An asparagine on an exposed β-strand, with its side chain and backbone both available for hydrogen bonding, was the landmark of this site on an amniote myomesin-2-like protein. The binder was a 120-residue nanobody. All the structures and effects described here were computed, not measured: each effect reflects how a structure prediction model scored the interface.

Target sequence: MRIGGSEEIAWMQICEPTEKDKGKYTFELFDGKDAHKRTIDLSGQAYDDAYAEFQRLKAAAFAEKNRGKVIGGLPDVVTIMEGKTLNLTCTVFGNPDPEVVWFKNEKLLELNDHYVVTLEQGKYASLIIKGVSSEDSGKYSINVKNKYGGEMVDVTVSVYKHGEELPDIKPAASGKARLIPADPAQEPAMSKPAKSGRK

Starting nanobody: DVQLVESGGGLVQAGGSLGLSCAASGTIRNIIVVGWYRQAPGKQREMVATSTKGGSTSYADSAKGRFTISRDNAKNTVYLQMNSLKPEDTAVYYCNYLDLDTVNEADDYWGQGTQVTVSS

Here is the predicted structure of the unmutated complex.
């Protein structure tokens, strides 16, 4: 509990509220002549609403902590010579373990013998592109998601031909993940007061 | 350089079994994926089975339940056990190693292939 005030305002704050914080709180204010009392009742609908909001925020923080994420290893831009085999490996996180799906130019990557896709231990995700050609150039995206949500991260692949000079590609500031919302069933249930009979 | 030598191919009756092996020699740094591929006459080469460094496996639909990929890291050898063979499994079988060269590039090594023929 935090308490403060000025000459014109008195306030209090209850951090991480519980059922033990329900009750009437009386402030006594002195105006230089007389004491004035005000009572705040934190045991009715206002408390239940505040408690529900606290539970909602707590569940949202939990979901953000546990959602699918790419935590490292994926470059913003990669250049590769035609005919070489490209390896894109990154570390992912999620609790529960995330699902991983790859896209090329916003389309779901169809797996065939040109691609190898792996996910080791729910943590190490790889896309391997065998014998790249100019048709393999494009924007690739990893989608890492669980029931708490996830994110999508892009990598730009530029294939250069045999004998060409390496392109001088300066990536945009594209390290930002695109967030994927949680499944609707992850919102906390609203707690409702069951107490009736207090008089 | 890495050299891959397949063995174990041959002629087998439909319903029979055959075990393939692929021995790797030379300097291997970081094998991230090993696999078996096959090419039947007049067809494109197709994946049959792959195995990652961590032991995750993947199979083509035509191989699921009949074929098993395994590896012996001490011998640098990968195996393909093929059971319940069908005439449609007739092909040249190739082993493939993906050896990580740099963070984003791998070397793609292929064997010479071994013929598997399944008679009806």
């Amino acid at each position: 509990m935090r308490i403060g005030g000025s000459e014109e305002i008195a306030w209090m704050q209850i951090c991480e509220p519980t059922e033990k914080d329900k009750g009437k709180y009386t402030f006594e204010l002195f105006d230089g002549k007389d004491a004035h009392k005000r009572t705040i009742d934190l045991s009715g609908q206002a408390y239940d609403d505040a408690y529900a909001e606290f539970q909602r925020l707590k569940a949202a923080a939990f979901a953000e902590k546990n959602r699918g994420k790419v935590i490292g290893g994926l470059p913003d831009v990669v250049t590769i010579m035609e005919g070489k085999t490209l390896n894109l490996t990154c570390t992912v996180f999620g609790n529960p373990d995330p699902e991983v799906v790859w896209f090329k130019n916003e389309k779901l990557l169809e797996l065939n013998d040109h691609y190898v896709v792996t996910l080791e231990q729910g943590k190490y995700a790889s896309l391997i592109i065998k014998g790249v050609s100019s048709e393999d150039s494009g924007k690739y995206s990893i989608n890492v998601k669980n029931k708490y949500g996830g994110e999508m991260v892009d990598v730009t692949v530029s294939v250069y031909k045999h004998g060409e000079e390496l392109p001088d590609i300066k990536p945009a500031a594209s390290g930002k993940a695109r967030l994927i919302p949680a499944d609707p069933a992850q919102e906390p249930a609203m707690s409702k007061p069951a107490k009736s009979g207090r008089k | 350089d890495v050299q891959l030598v397949e063995s174990g191919g041959g002629l087998v009756q439909a319903g029979g079994s055959l075990g393939l092996s692929c021995a790797a020699s030379g300097t291997i740094r970081n094998i991230i994926v090993v696999g078996w591929y096959r090419q039947a006459p007049g067809k494109q080469r197709e994946m049959v089975a792959t195995s990652t460094k961590g032991g995750s496996t993947s199979y083509a639909d035509s191989a699921k339940g009949r074929f098993t990929i395994s590896r012996d890291n001490a011998k640098n050898t990968v195996y393909l056990q093929m059971n319940s063979l069908k005439p449609e499994d007739t092909a040249v079988y190739y082993c493939n190693y993906l050896d990580l060269d740099t963070v984003n590039e791998a070397d793609d090594y292929w064997g010479q292939g071994t013929q598997v023929t399944v008679s009806s």

Numbering runs sequentially along each chain, with no antibody scheme. At the start, CDR3 lay against target T85 and that asparagine, N87, while CDR2 met target T118 and E120. Each variant was compared with the baseline, the best design up to that point.

N96S, in CDR3, was predicted to bind far more weakly. The asparagine had hydrogen-bonded to target K130, and with serine the model could not place the nanobody reliably. The shorter side chain may have fallen short of the lysine.

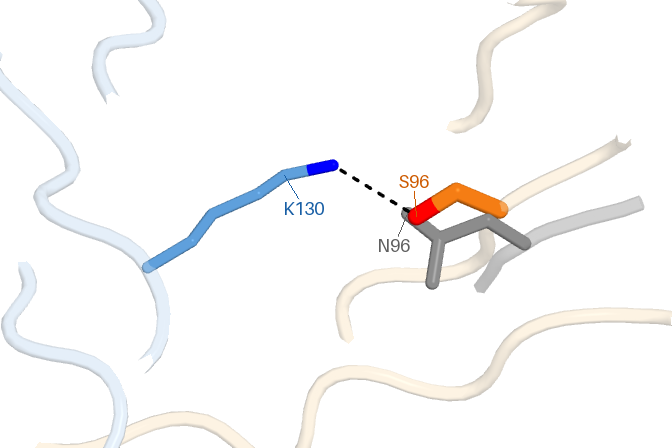
N96S near target K130, with the old side chain in gray, the new one in orange and target residues in blue. Each close-up shows one of several predicted models, with close polar atoms joined by dashes; the text counts only contacts that most of the models share.

L98W was a much poorer predicted binder. This CDR3 leucine had rested against target I128, a natural hydrophobic pairing. Tryptophan yielded no dependable complex, perhaps because its broad, rigid ring did not fit the same space.

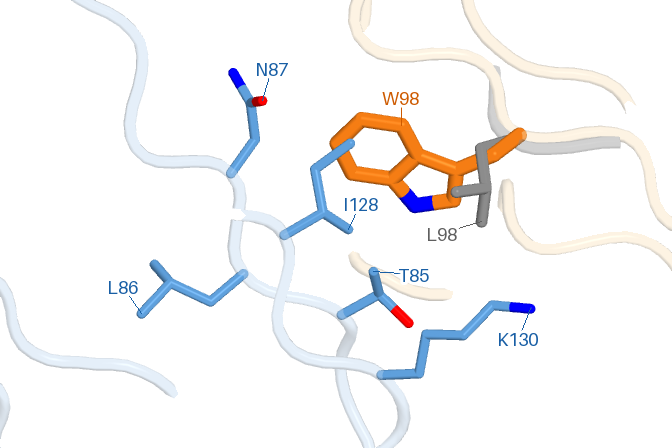
L98W laid onto the earlier design's pose, with target T85, N87, I128 and K130.

N104F was predicted to be strongly deleterious. This CDR3 asparagine had touched target V78, paired backbone to backbone with target N87 and hydrogen-bonded to that same backbone through its side chain. Phenylalanine cannot make the side-chain bond, which may partly explain why the binding position became uncertain.

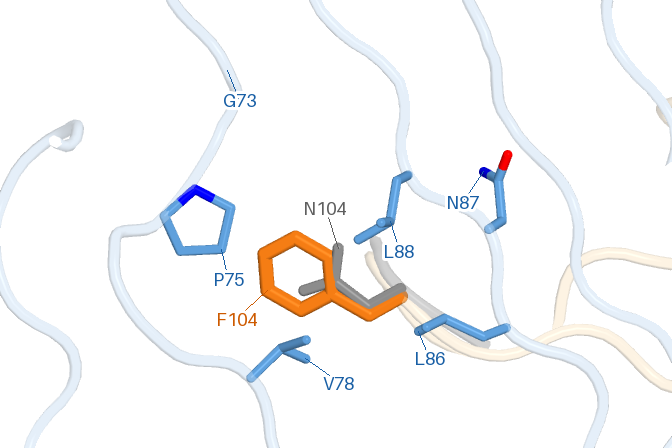
N104F among target P75, V78, L86, N87 and L88.

L100A was predicted to be neutral, and the baseline stayed. Alanine gave up the CDR3 leucine's contact with target N87, and the backbone hydrogen bond from nanobody V103 to N87 went too. Apparently neither was essential.

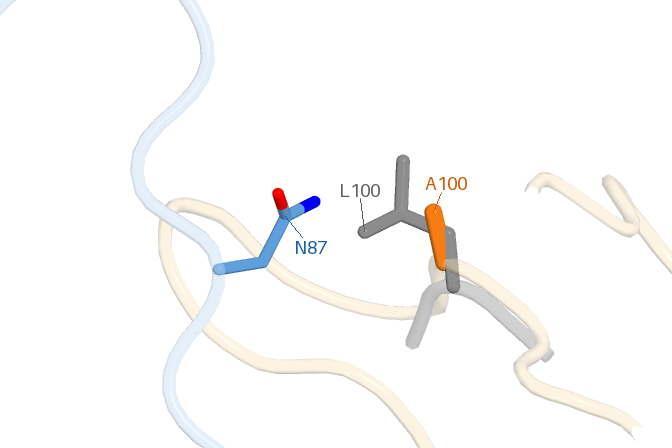
L100A beside target N87.

G55Y/L98V was far inferior by the score. G55 in CDR2 had only grazed target E120, while L98 had covered target I128, and no trustworthy arrangement emerged with both replaced. Tyrosine might have crowded CDR2, or valine might have been too short, but their effects could not be separated.

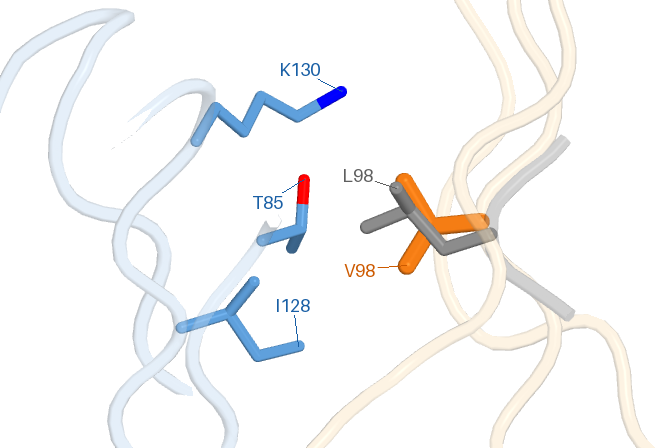
L98V with target T85, I128 and K130.

G54Y was predicted to bind more weakly. The backbone of this CDR2 glycine had hydrogen-bonded to target E120, and the variant's placement was unreliable. Glycine permits backbone angles that other residues resist, so tyrosine may have distorted the turn.

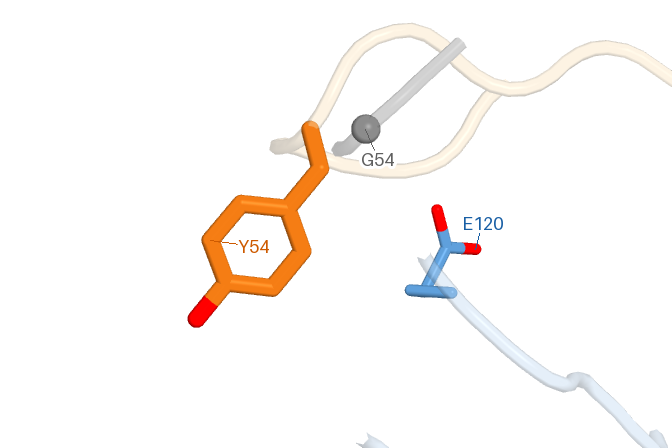
G54Y beside target E120.

V103N, in CDR3, was predicted to be very harmful, and the model settled on no convincing complex. The valine had bonded to target N87 through its backbone, which asparagine could also do, so the contacts did not explain the loss.

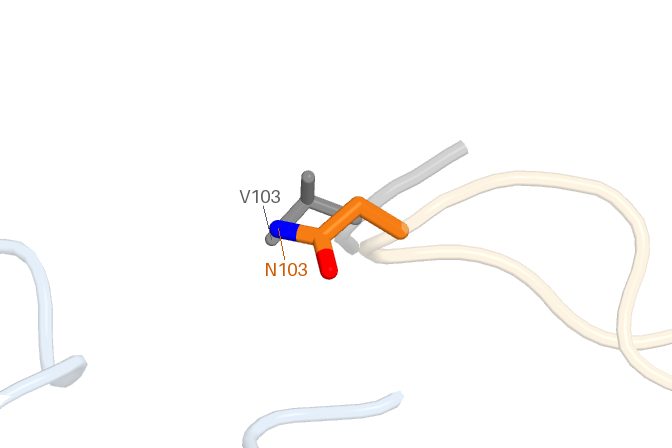
V103N, with no target residue close enough to be drawn.

T52H was a far poorer predicted binder. This CDR2 threonine had nestled against target T118 and E120 and hydrogen-bonded to the glutamate. Histidine can also donate a hydrogen bond, but its ring probably suited this close fit badly, and the docking became uncertain.

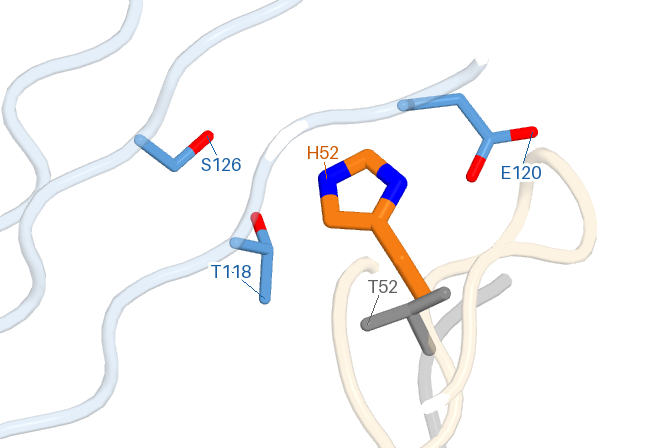
T52H with target T118, E120 and S126.

I28L/S56A was predicted to bind more tightly and became the baseline. Position 28 in CDR1 made no consistent target contact with either side chain, and position 56 in CDR2 only brushed target L119 and E120 before and after. The contacts offered no reason for the gain.

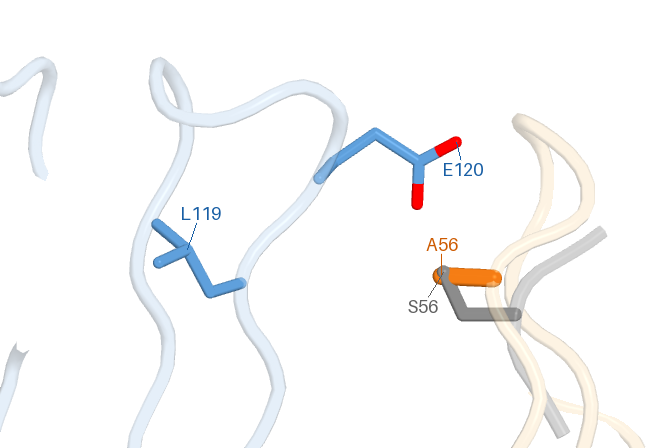
S56A near target L119 and E120.

E105D was predicted to be strongly deleterious. In this baseline the CDR3 glutamate had only lightly touched target I80, K84, T85 and N87. Aspartate kept the charge but left the complex poorly defined, suggesting that length or an effect on loop shape mattered.

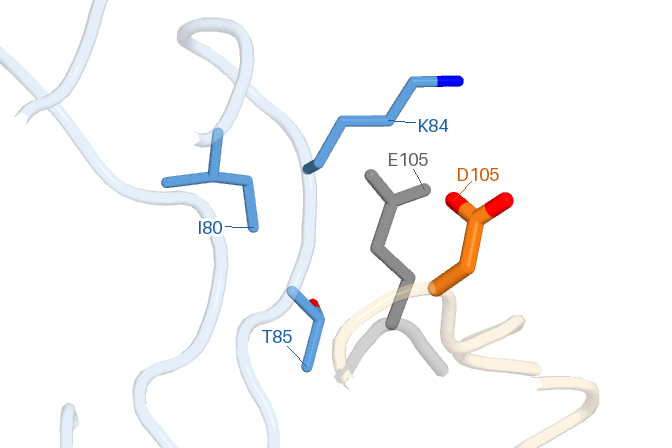
E105D laid onto the earlier design's pose, with target I80, K84 and T85.

A106L was predicted to bind much more weakly than this baseline. The CDR3 alanine had paired its backbone with that of target T85. With leucine the model found no reliable placement, so the fate of the larger side chain could not be read.

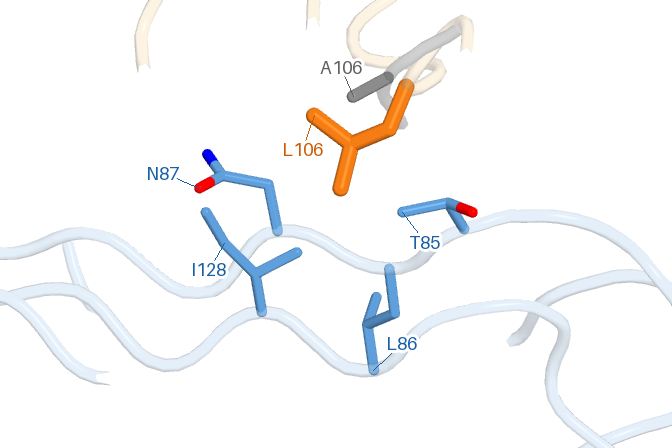
A106L laid onto the earlier design's pose, with target T85, L86, N87 and I128.

G54D/N104Y was far inferior by the score, and its binding position was unresolved. It altered both the glycine bonded to target E120 and the asparagine bonded to target N87. Aspartate might have repelled E120, and tyrosine removed the asparagine's amide, but neither change could be blamed individually.

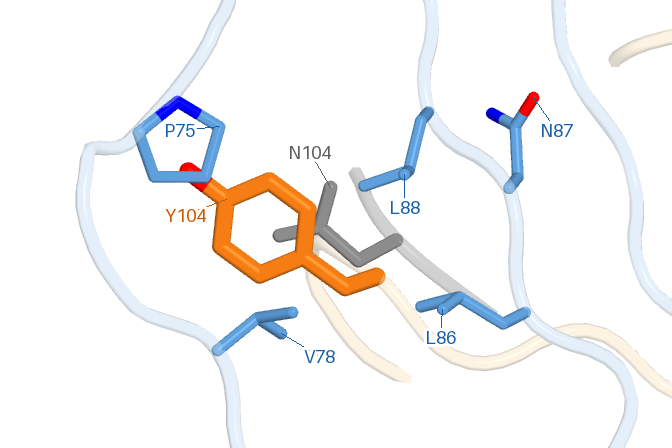
N104Y from the double change, with target P75, V78, L86, N87 and L88.

I32K, in CDR1, was a better predicted binder and was carried forward. Isoleucine had scarcely reached target N87 and I128, whereas lysine lay against both and hydrogen-bonded to target T89 and S126. Its hydrocarbon stem and amino tip seemed well matched to a hydrophobic spot bordered by hydroxyls.

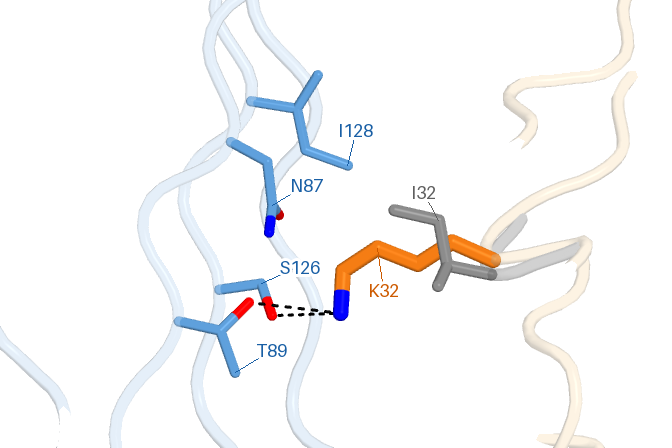
I32K with target N87, T89, S126 and I128.

N104Y, now on its own, was predicted to bind more weakly. Tyrosine preserved the backbone pairing with target N87 and the contact with target V78, and it also reached target P75. That extra packing apparently did not repay the loss of asparagine's side-chain hydrogen bond.

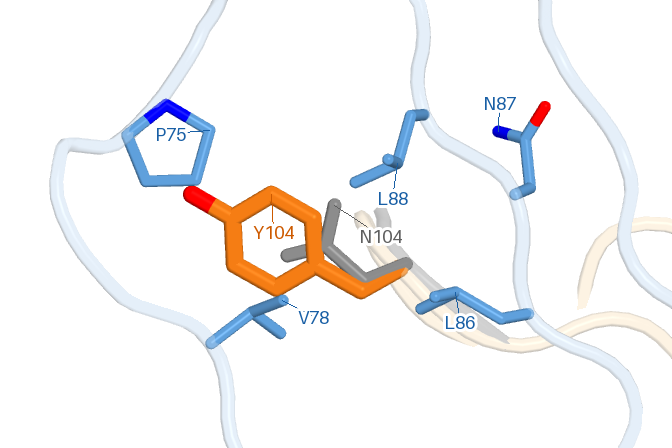
N104Y with target P75, V78, L86, N87 and L88.

K32Y was predicted to be very harmful. Tyrosine held none of the lysine's contacts with target N87, T89, S126 or I128, and the wider interface shifted. Nanobody V33 left target V116, and framework Y37 lost target D113 and K130. Nanobody I31 met target Y124 and L100 gained a backbone bond to target N87, but framework E46 came near the like-charged target D113. The ring probably could not follow the lysine's path.

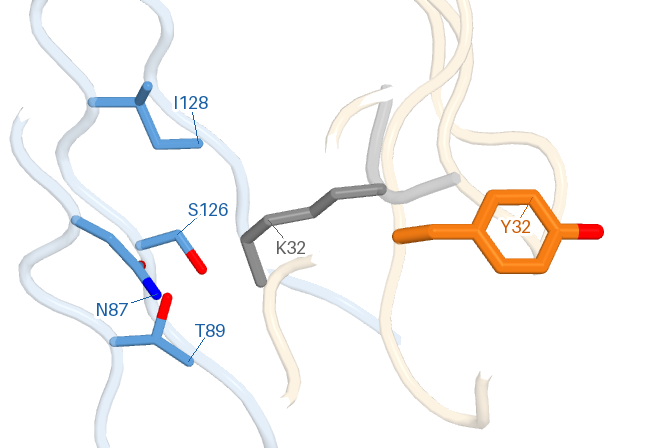
K32Y with target N87, T89, S126 and I128.

A106L, tried again with K32 present, was predicted to be beneficial and joined the baseline. Leucine kept alanine's backbone pairing and packing with target T85 and extended onto target N87 and I128, while nanobody L100 came off N87. Only I32K distinguished this background from the earlier attempt, so the lysine may have steadied the complex enough for the added bulk to help.

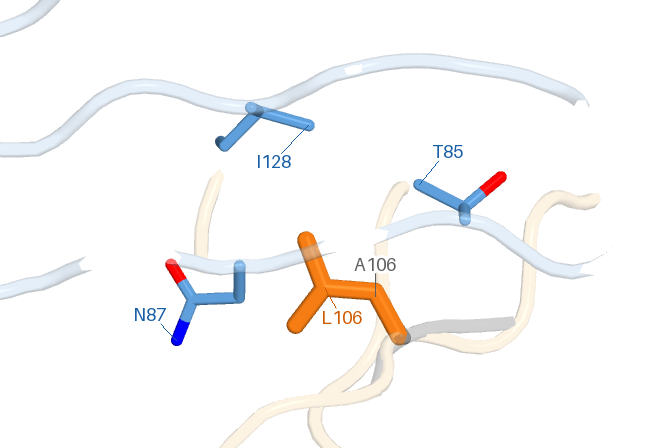
A106L with target T85, N87 and I128.

A56S, a return to the original residue, was predicted to be harmless but no improvement, so alanine stayed. Serine skimmed target L119 and E120, where alanine had skimmed only L119, and the backbone bond from nanobody G54 to E120 disappeared. This hinted that I28L had supplied the earlier gain, although the background had since changed.

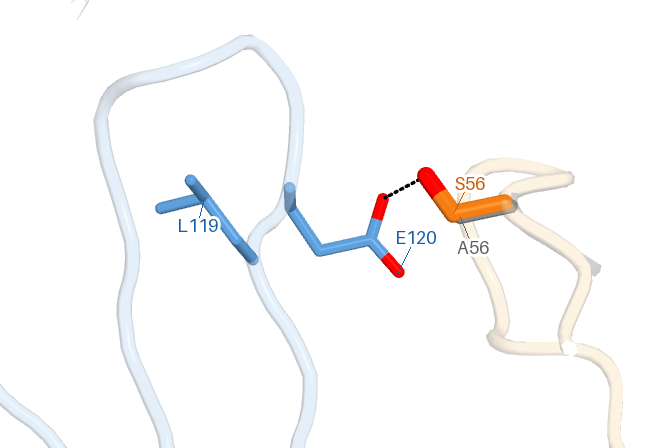
A56S near target L119 and E120.

N104Y, repeated with L106 in place, was predicted to be neutral and was not kept. Tyrosine again traded the side-chain bond to target N87 for contact with target P75, retaining the backbone pairing and V78 contact, and nanobody E105 now leaned on target K84. A better-anchored CDR3 may have depended less on the asparagine.

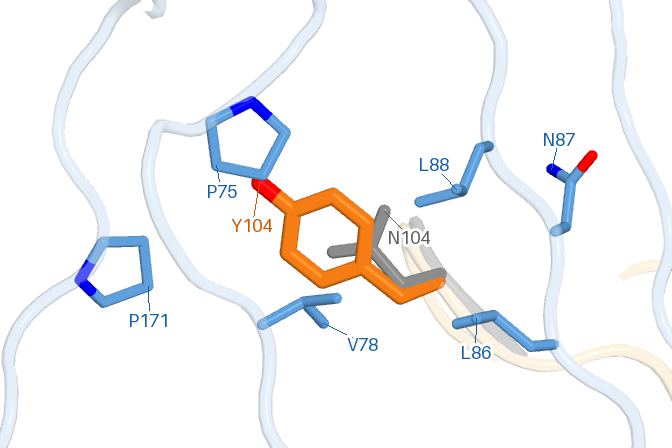
N104Y with target P75, V78, N87, L88 and P171.

The best design overall was I28L/I32K/S56A/A106L. It was predicted to bind far more tightly than the starting nanobody, with moderate confidence in the modelled interface.

Final nanobody: DVQLVESGGGLVQAGGSLGLSCAASGTLRNIKVVGWYRQAPGKQREMVATSTKGGATSYADSAKGRFTISRDNAKNTVYLQMNSLKPEDTAVYYCNYLDLDTVNELDDYWGQGTQVTVSS

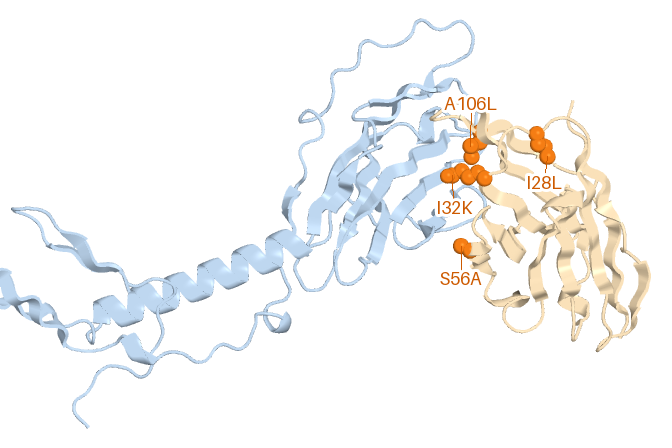
The final complex, with the target in pale blue, the nanobody in pale orange and the side chains that differ from the start as orange spheres.

For this target, the predictions favored a CDR3 whose backbone paired with target T85 and N87 through nanobody positions 106 and 104. Asparagine was the safest choice at 104, with tyrosine tolerated only in the final background. Target I128 was best covered by leucine at 98, the stem of a lysine at 32 and, once that lysine also reached target T89 and S126, leucine at 106. Around this core, the preferred design placed nanobody T52 and G54 against target E120, V33 on target V116 and Y37 on target D113. Target K130 took a hydrogen bond from nanobody N96 and a salt bridge from D108.

The predictions argued against aromatic rings at nanobody positions 32, 52, 54 and 98, against shortening N96 or E105, and against asparagine in place of V103, while positions 56 and 100 tolerated the small residues tried. Most of those losses came before K32 was present, and since A106L reversed its effect with the lysine in place, they may also depend on the background.